# Editing a nanobody against a Vibrio LuxR-type regulator

Our target is a LuxR C-terminal-related transcriptional regulator from the Vibrio harveyi group.

Target sequence: KVCQGLSAIIKGDNWLSRKLLDQLVNYYKGKESNNVVDPAIEVELTRREIQVLKMLKEGGSNMEIADSLFISEHTIKSHLYNIFRKLEVKNRTQATSWAKRNL

Starting nanobody, numbered sequentially rather than by an antibody scheme: QVQLQESGGGLVQAGGSLRLSCAASGNINDDWLFGWYRQAPGKEREFVAGIDRVNPDLADSVKGRFTISRDNAKNTVYLQMNSLKPEDTAVYYCAAFDLRTRQKYWGQGTQVTVSS

Predicted structure:
């Protein structure tokens, strides 16, 4: 059963999306751990990036998030850039939608 | 209920150092966020430094001169301030944030005065 998910990845059709591939890997890990797979681990979000996403879910501006998380405005922008890259989203609205579905 | 008490402020000559402490009391755990802000007379409060469980962040104006750390066993956050300049003169406030409840807490502030 563990090998079935890896087998699908190894057979390696390029049509598999990165998100679908991540879901297949996490199905394998979920069976091994006996727990629901954490979507934030699937996309390799850091603890700090998860905190930012949770604040985005609540509708905060960059300045409001930075003030709440005790980080600089430069740092919040850096986190958002990395979040957008890791989630493969284009903008804040899409990142917020991801956070509402997964966090 | 969480209370924050700053200490370590005072008068220091330019180029000197001070270490501020912020002792937190109440129902606090390692997942709380802590930060330092400062407010000079006639100016807006500004971010100085913050720290989550392990990772510090510093405002550009103090990077390389200040460091922030925490001792979770003592529920205490420190701001080490080196190479102090007169423009660092301000009241320094400790702040804490509970991500779960969205409650923010402020200390009463400690004065730092840097003479030329």
């Amino acid at each position: 059963k563990v090998c079935q998910g890896l087998s699908a990845i190894i057979k390696g059709d390029n049509w598999l999306s990165r998100k679908l591939l991540d879901q297949l890997v996490n199905y394998y890990k979920g069976k091994e751990s006996n727990n629901v797979v954490d979507p934030a681990i699937e996309v390799e979000l850091t603890r700090r990036e998860i905190q930012v996403l949770k604040m985005l879910k609540e509708g905060g501006s960059n300045m409001e998030i930075a003030d709440s998380l005790f980080i600089s405005e430069h740092t919040i922008k850096s986190h958002l850039y990395n979040i957008f890259r890791k989630l493969e989203v284009k903008n804040r609205t899409q990142a917020t939608s991801w956070a509402k579905r997964n966090l | 209920q969480v209370q924050l008490q700053e200490s370590g402020g005072g008068l220091v000559q330019a180029g000197g150092s001070l270490r501020l402490s912020c002792a937190a009391s109440g129902n606090i755990n390692d997942d709380w966020l802590f930060g330092w802000y400062r407010q000079a007379p006639g100016k807006e409060r500004e971010f100085v430094a913050g720290i989550d469980r392990v990772n510090p962040d510093l405002a550009d104006s103090v990077k390389g001169r200040f460091t922030i750390s925490r001792d979770n066993a003592k529920n205490t956050v420190y701001l080490q301030m080196n190479s102090l300049k007169p423009e660092d003169t301000a009241v320094y406030y400790c702040a804490a944030f509970d991500l779960r409840t969205r409650q923010k807490y402020w200390g009463q502030g400690t004065q730092v005065t840097v003479s030329s």

Every structure and binding effect here comes from computation, not from experiment.

## CDR2 and its neighbours in CDR1

We begin with R53→L/D57→E, both in CDR2. The binder's R53 sits close to another positive charge, the target's R47. Its D57 rests against target I71 and T75 and hydrogen-bonds to T75 and to both the side chain and backbone of S72.

This candidate outperforms the starting design in silico and becomes the running best. L53 now lies against target R47, and E57 keeps the old contacts except the backbone bond. Elsewhere, binder D52, L99 and R102 gain contacts with target Q51, M55 and K54 respectively, while binder D31 loses its salt bridge to R47. Relief of charge repulsion is a plausible reason, though we cannot separate the two edits.

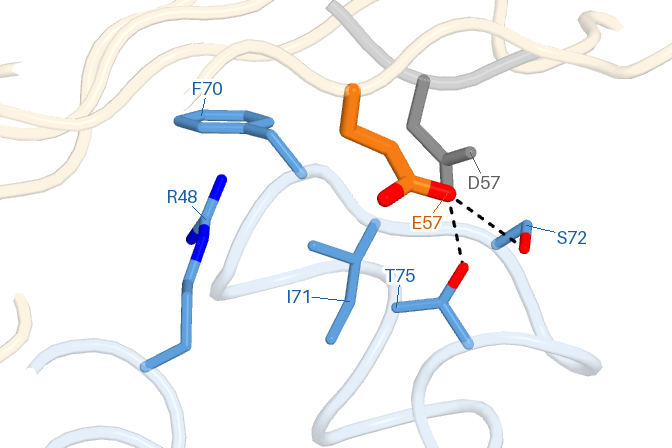
D57→E is shown with target R48, F70, I71, S72 and T75, with the old side chain gray, the new one orange and the target's residues blue. These views use one predicted model apiece and draw its polar contacts as dashes; the text follows the consensus of the predictions, so the two can differ.

Now consider F34→W/E57→K. The binder's F34, in CDR1, only grazes target F70, while its E57 contacts target I71, S72 and T75.

Predicted affinity is far lower than for the running best. No reliable binding arrangement emerges, so we have no new contacts to read. Lysine cannot accept hydrogen bonds as glutamate does, which may matter, but so may the bulk of tryptophan.

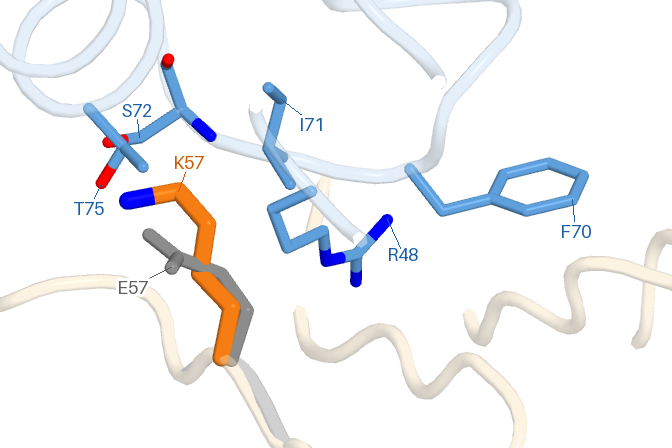
E57→K is laid onto the earlier pose, beside target I71, S72 and T75.

## CDR3 and the flanking charges

Next comes W32→I/R102→I. In CDR1, W32 has no lasting contact with the target. In CDR3, R102 leans against target E58 and hydrogen-bonds to the backbone of target K54.

The pair is predicted to be helpful, and we carry both edits forward. I32 makes no steady contact either, and I102 still touches E58 but lacks the hydrogen bond. These contacts do not explain the gain.

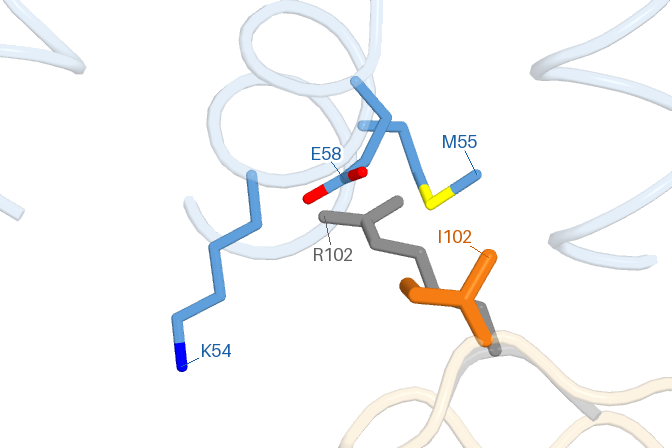
R102→I appears with target K54, M55 and E58.

With A95→R/F97→T we stay in CDR3. The binder's A95 touches target F70, and its F97 spans target M55, S68 and F70.

This candidate comes out far behind in the prediction. Yet R95 forms a salt bridge with target D67, T97 bonds to the backbone of target S68, and both touch F70. Meanwhile, binder positions 97 and 99 lose M55, and binder K104 gives up F70 and the D67 backbone while gaining S68. Binder I102 does pick up M55, but the new contacts probably cannot repay the disturbed hydrophobic packing.

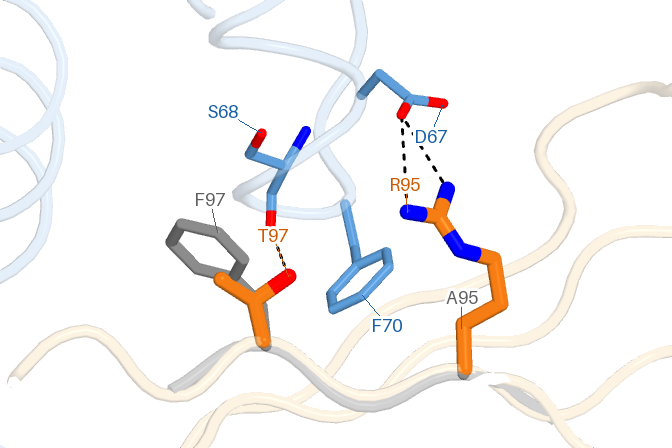
A95→R/F97→T is shown with target D67, S68 and F70, the old binder laid onto the new pose.

What about F97→L/L99→A? The binder's F97 covers target M55, S68 and F70, and its L99 lies along a target helix at Q51, K54 and M55.

These edits are expected to hurt badly, and the nanobody can no longer be placed with confidence. Both replacements are nonpolar but smaller, which suggests that this surface needs a particular size and shape as well as hydrophobic character.

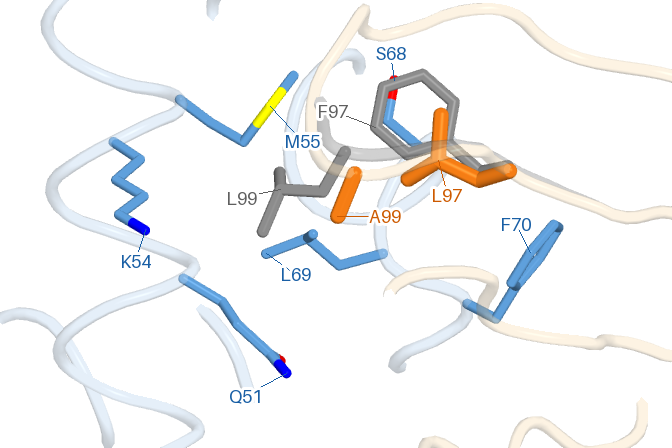
F97→L/L99→A is laid onto the earlier pose, near target Q51, K54, M55, S68 and F70.

Over in CDR2, we have D52→G/E57→I. The binder's D52 forms a salt bridge with target R48 and a hydrogen bond with Q51. Its E57 touches target I71 and bonds to T75.

The candidate underperforms heavily in silico, leaving no trustworthy complex. Neither replacement has a side chain capable of those polar interactions. That is a likely cause, although we cannot say which acid matters more.

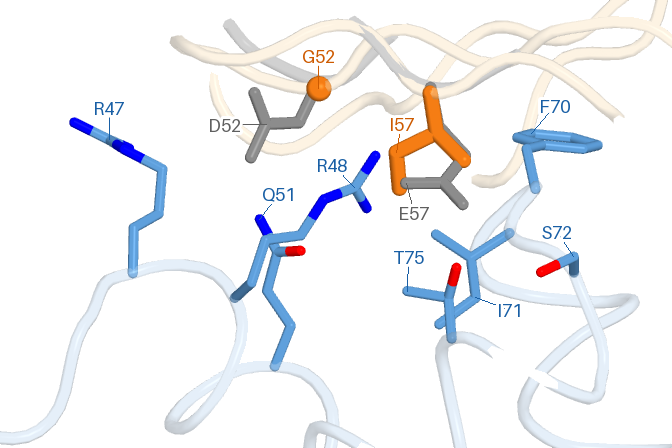
D52→G/E57→I is laid onto the earlier pose, among target R48, Q51, I71, S72 and T75.

Back in CDR3, take I102→R/K104→R. The binder's I102 touches target E58. Its K104 lies against target F70 and holds D67 through a salt bridge and a backbone hydrogen bond.

Predicted affinity is lower, so the running best stands. R104 reproduces the lysine's contacts, and R102 even adds a salt bridge to E58. The contacts leave the loss unexplained, but they do show that an extra charge pair need not improve a prediction.

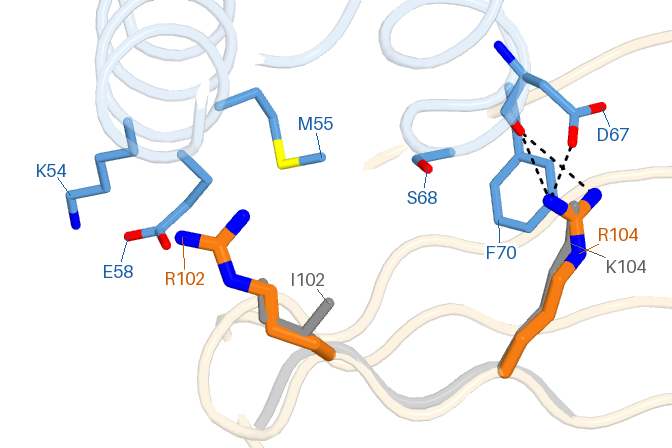
I102→R/K104→R is shown with target E58, D67 and F70, the old binder laid onto the new pose.

## The rim of the interface

We turn to L53→G/N55→R in CDR2. The binder's L53 rests on target R47, while its N55 just brushes target R47 and R48.

The combination is predicted to be very harmful. Neither new residue keeps a steady contact with the target. Glycine removes the packing against R47 and may loosen the loop, and arginine may be unwelcome near two target arginines.

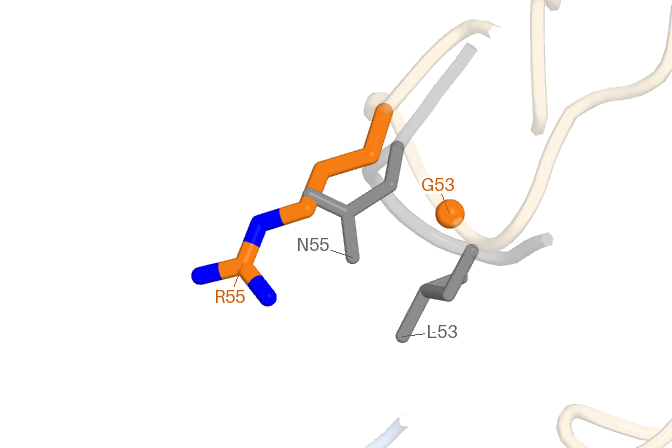
L53→G/N55→R is shown with the old binder laid onto the new pose and no target residue close enough to draw.

Our next candidate is N29→H/T101→I, with one edit in CDR1 and one in CDR3. Neither original residue touches the target consistently.

It comes out ahead in the prediction, and both edits join the running best. H29 and I101 make no steady target contacts either. An effect on loop shape is conceivable, but the contacts offer no explanation.

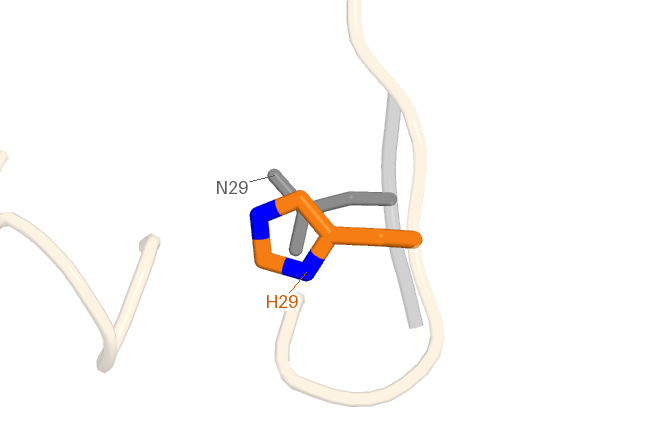
N29→H is shown with no target residue near enough to draw.

## Around the target's M55, L69 and F70

Now take L33→Y/I51→L. The binder's L33, in CDR1, sits against target L69 and F70, and its I51, in CDR2, has only a glancing contact with target R48.

Here predicted affinity is much lower, and the model finds no dependable way to seat the binder. Tyrosine may be too large for the space leucine fills, though the edit at 51 could also disturb the nanobody.

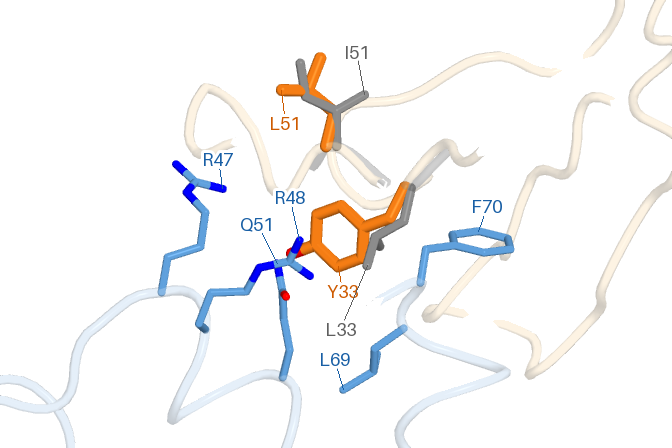
L33→Y/I51→L is laid onto the earlier pose, near target R48, L69 and F70.

F34→Y/F97→Y adds a hydroxyl to each of two binder rings. F34 skims target F70, whereas F97 is in close contact with target M55, S68 and F70.

In silico, this candidate underperforms by a wide margin, and its placement is uncertain. Burying a hydroxyl without a hydrogen-bond partner is costly, and that could be happening at either position.

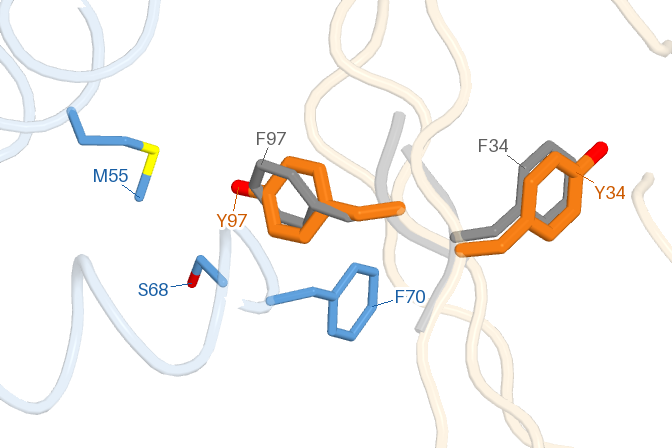
F34→Y/F97→Y appears with target M55, S68 and F70.

Then there is A95→K/L99→I, in CDR3. The binder's A95 meets target F70, and its L99 meets target Q51, K54 and M55.

The pair is expected to hurt. I99 keeps the same partners, and K95 retains F70 while forming a salt bridge to target D67. Binder D30, D31 and D52 gain contacts with target R47, but D52 loses its salt bridge to R48, and binder K104 leaves F70. K104 also left F70 in the candidate carrying R95, so a long side chain at 95 may crowd it.

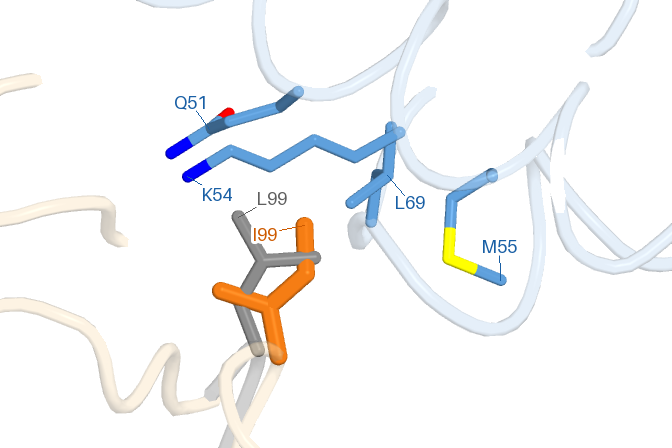
L99→I is shown beside target Q51, K54, M55 and L69.

Consider D52→R/L99→W. The binder's D52 pairs with target R48 and bonds to Q51, while its L99 covers target Q51, K54 and M55.

The prediction puts this candidate far behind, with no convincing bound structure. Reversing the charge at 52 probably sets up repulsion with R48, and tryptophan may overfill the space along the helix. Either could be enough.

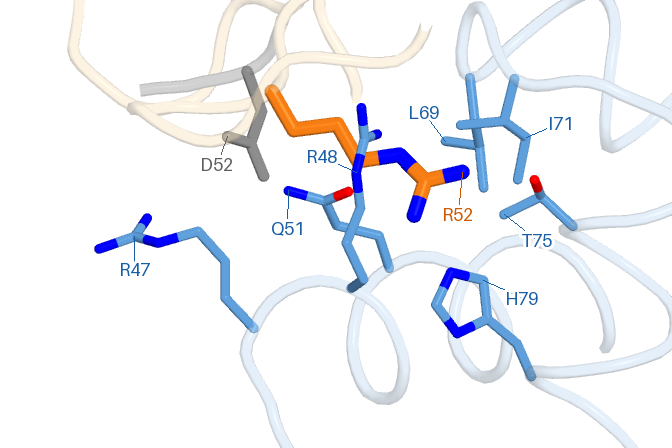
D52→R is laid onto the earlier pose, with target residues including R47, R48 and Q51.

## CDR1 and CDR2, from the target's loop to its arginines

Next we have F34→Y/E57→N. The binder's F34 is at the fringe of target F70. Its E57 lies against target I71 and T75, bonding to T75 and to the side chain and backbone of S72.

These edits are predicted to be strongly harmful. Y34 still only grazes F70, and N57 keeps everything but the bond to the S72 side chain. Binder D30 and D31 engage target R47 and binder F47 reaches S72, while binder L99 loses K54. The missing carboxylate or the added hydroxyl may be responsible, but such modest contact changes hardly account for so large a drop.

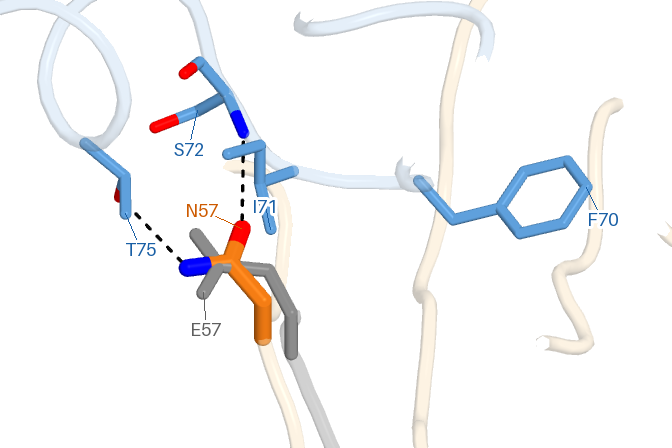
E57→N appears with target F70, I71, S72 and T75.

D30→T/F34→W changes two CDR1 residues that make only faint contact, D30 with target R47 and F34 with target F70.

This candidate underperforms the running best in silico. T30 has no steady contact, W34 remains at the edge of F70, and binder F97 gains target L69, so no clear cause is visible. The loss is smaller than with F34→W/E57→K, hinting that lysine added to that earlier penalty, although the designs differ elsewhere too.

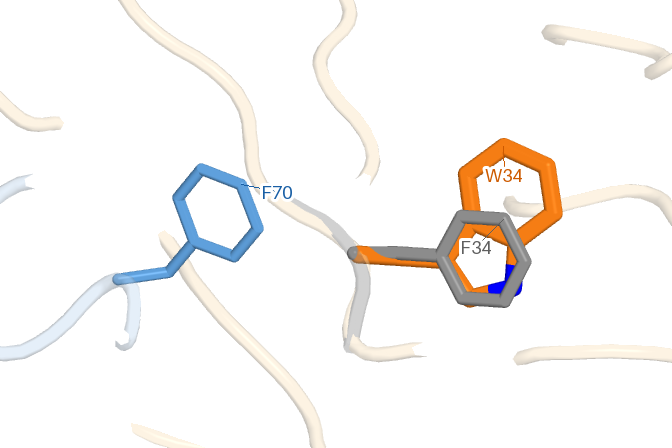
F34→W is shown beside target F70.

What happens with L33→V/L53→N? The binder's L33 nestles against target L69 and F70, and its L53 against target R47.

Predicted affinity ends up far lower. V33 keeps both partners, but N53 scarcely reaches R47. Binder D52 loses its bond to target Q51, binder L99 trades K54 for L69, and the backbone of binder D30 bonds to R47. Poorer packing at either edited site is a reasonable guess, and it fits the earlier candidate carrying G53.

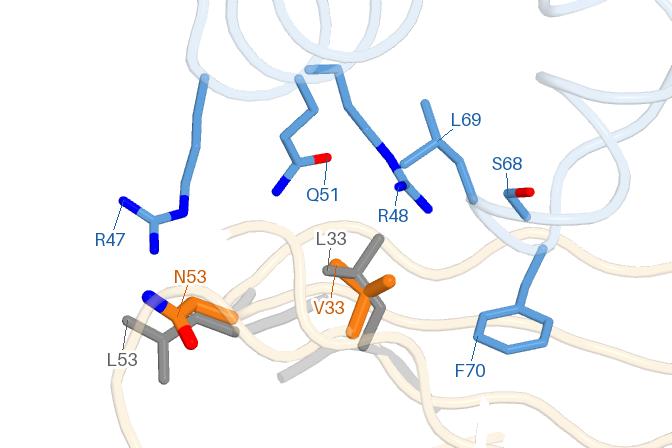
L33→V/L53→N appears with target R47, Q51, L69 and F70.

Now look at L33→F/N55→R. The binder's L33 contacts target L69 and F70, and in the current running best the backbone of its N55 hydrogen-bonds to target R48.

The pair is expected to hurt severely, and no reliable complex is obtained. A ring at 33 may fit poorly, or arginine at 55 may be repelled by the target's arginines. Both ideas agree with earlier candidates, but neither is tested alone.

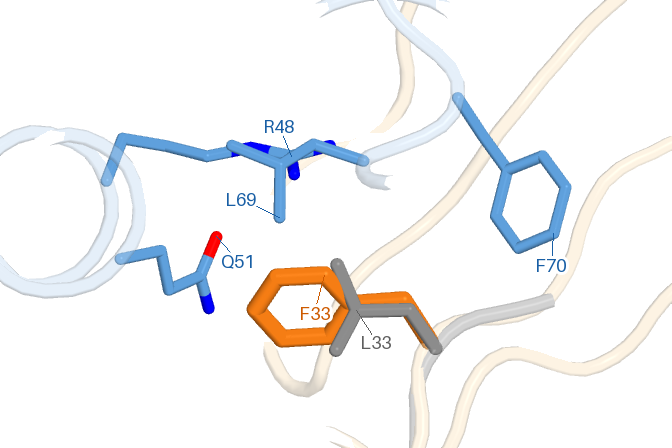
L33→F is laid onto the earlier pose, near target R48, Q51, L69 and F70.

L33→F/A95→P changes two binder residues that share target F70, with L33 also touching target L69.

This candidate falls far behind in the prediction. F33 keeps both partners and adds target Q51, and P95 still touches F70. Binder D52 loses its bond to Q51, while binder D30 and D31 engage target R47. The ring may intrude on the pairing of D52 with Q51, and proline may strain the strand leading into CDR3.

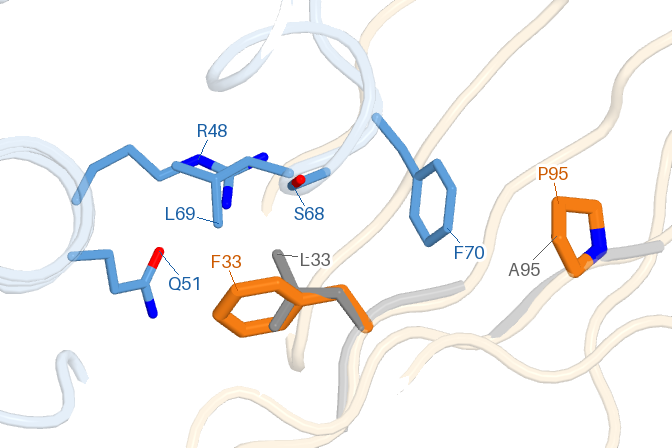
L33→F/A95→P is shown with target Q51, L69 and F70, the old binder laid onto the new pose.

## The interface as a whole

The best design overall combines R53→L/D57→E, W32→I/R102→I and N29→H/T101→I. It far outperforms the starting nanobody in silico, and its interface is predicted with confidence.

Final sequence: QVQLQESGGGLVQAGGSLRLSCAASGNIHDDILFGWYRQAPGKEREFVAGIDLVNPELADSVKGRFTISRDNAKNTVYLQMNSLKPEDTAVYYCAAFDLRIIQKYWGQGTQVTVSS

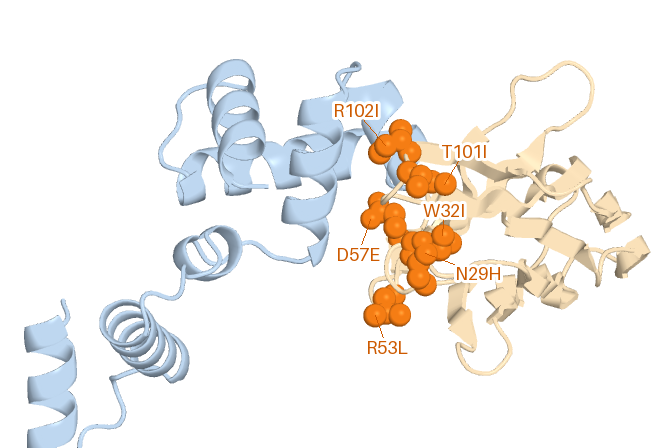
The whole final complex is shown with the target pale blue, the binder pale orange and the side chains that differ from the start as orange spheres.

So what does this target want from a binder? Because the edits come in pairs, preferences at single positions are inferences. The predictions favor a closely fitted nonpolar surround for target F70, built from binder L33, A95 and F97, the stem of K104, and the unedited framework rings Y37 and F47. Binder L99 extends that surface over target Q51, K54 and M55.

Around this core, they favor matched polar groups: binder D52 for target R48 and Q51, binder E57 for target S72 and T75, and binder K104 and Y37 for target D67. The backbone of binder N55 also bonds to R48. Not every target charge needs a countercharge, since the best design places nonpolar L53 and I102 against target R47 and E58.

The predictions disfavor designs that put positive charge at binder 52, 55 or 57, remove the acids at 52 or 57, resize the leucines at 33 or 99, or swap L53 for a small or polar residue. The same goes for replacing F34, A95 or F97, even when a new salt bridge appears. They favor keeping that core intact and exploring loop positions with little direct contact, where gains can appear but are not assured.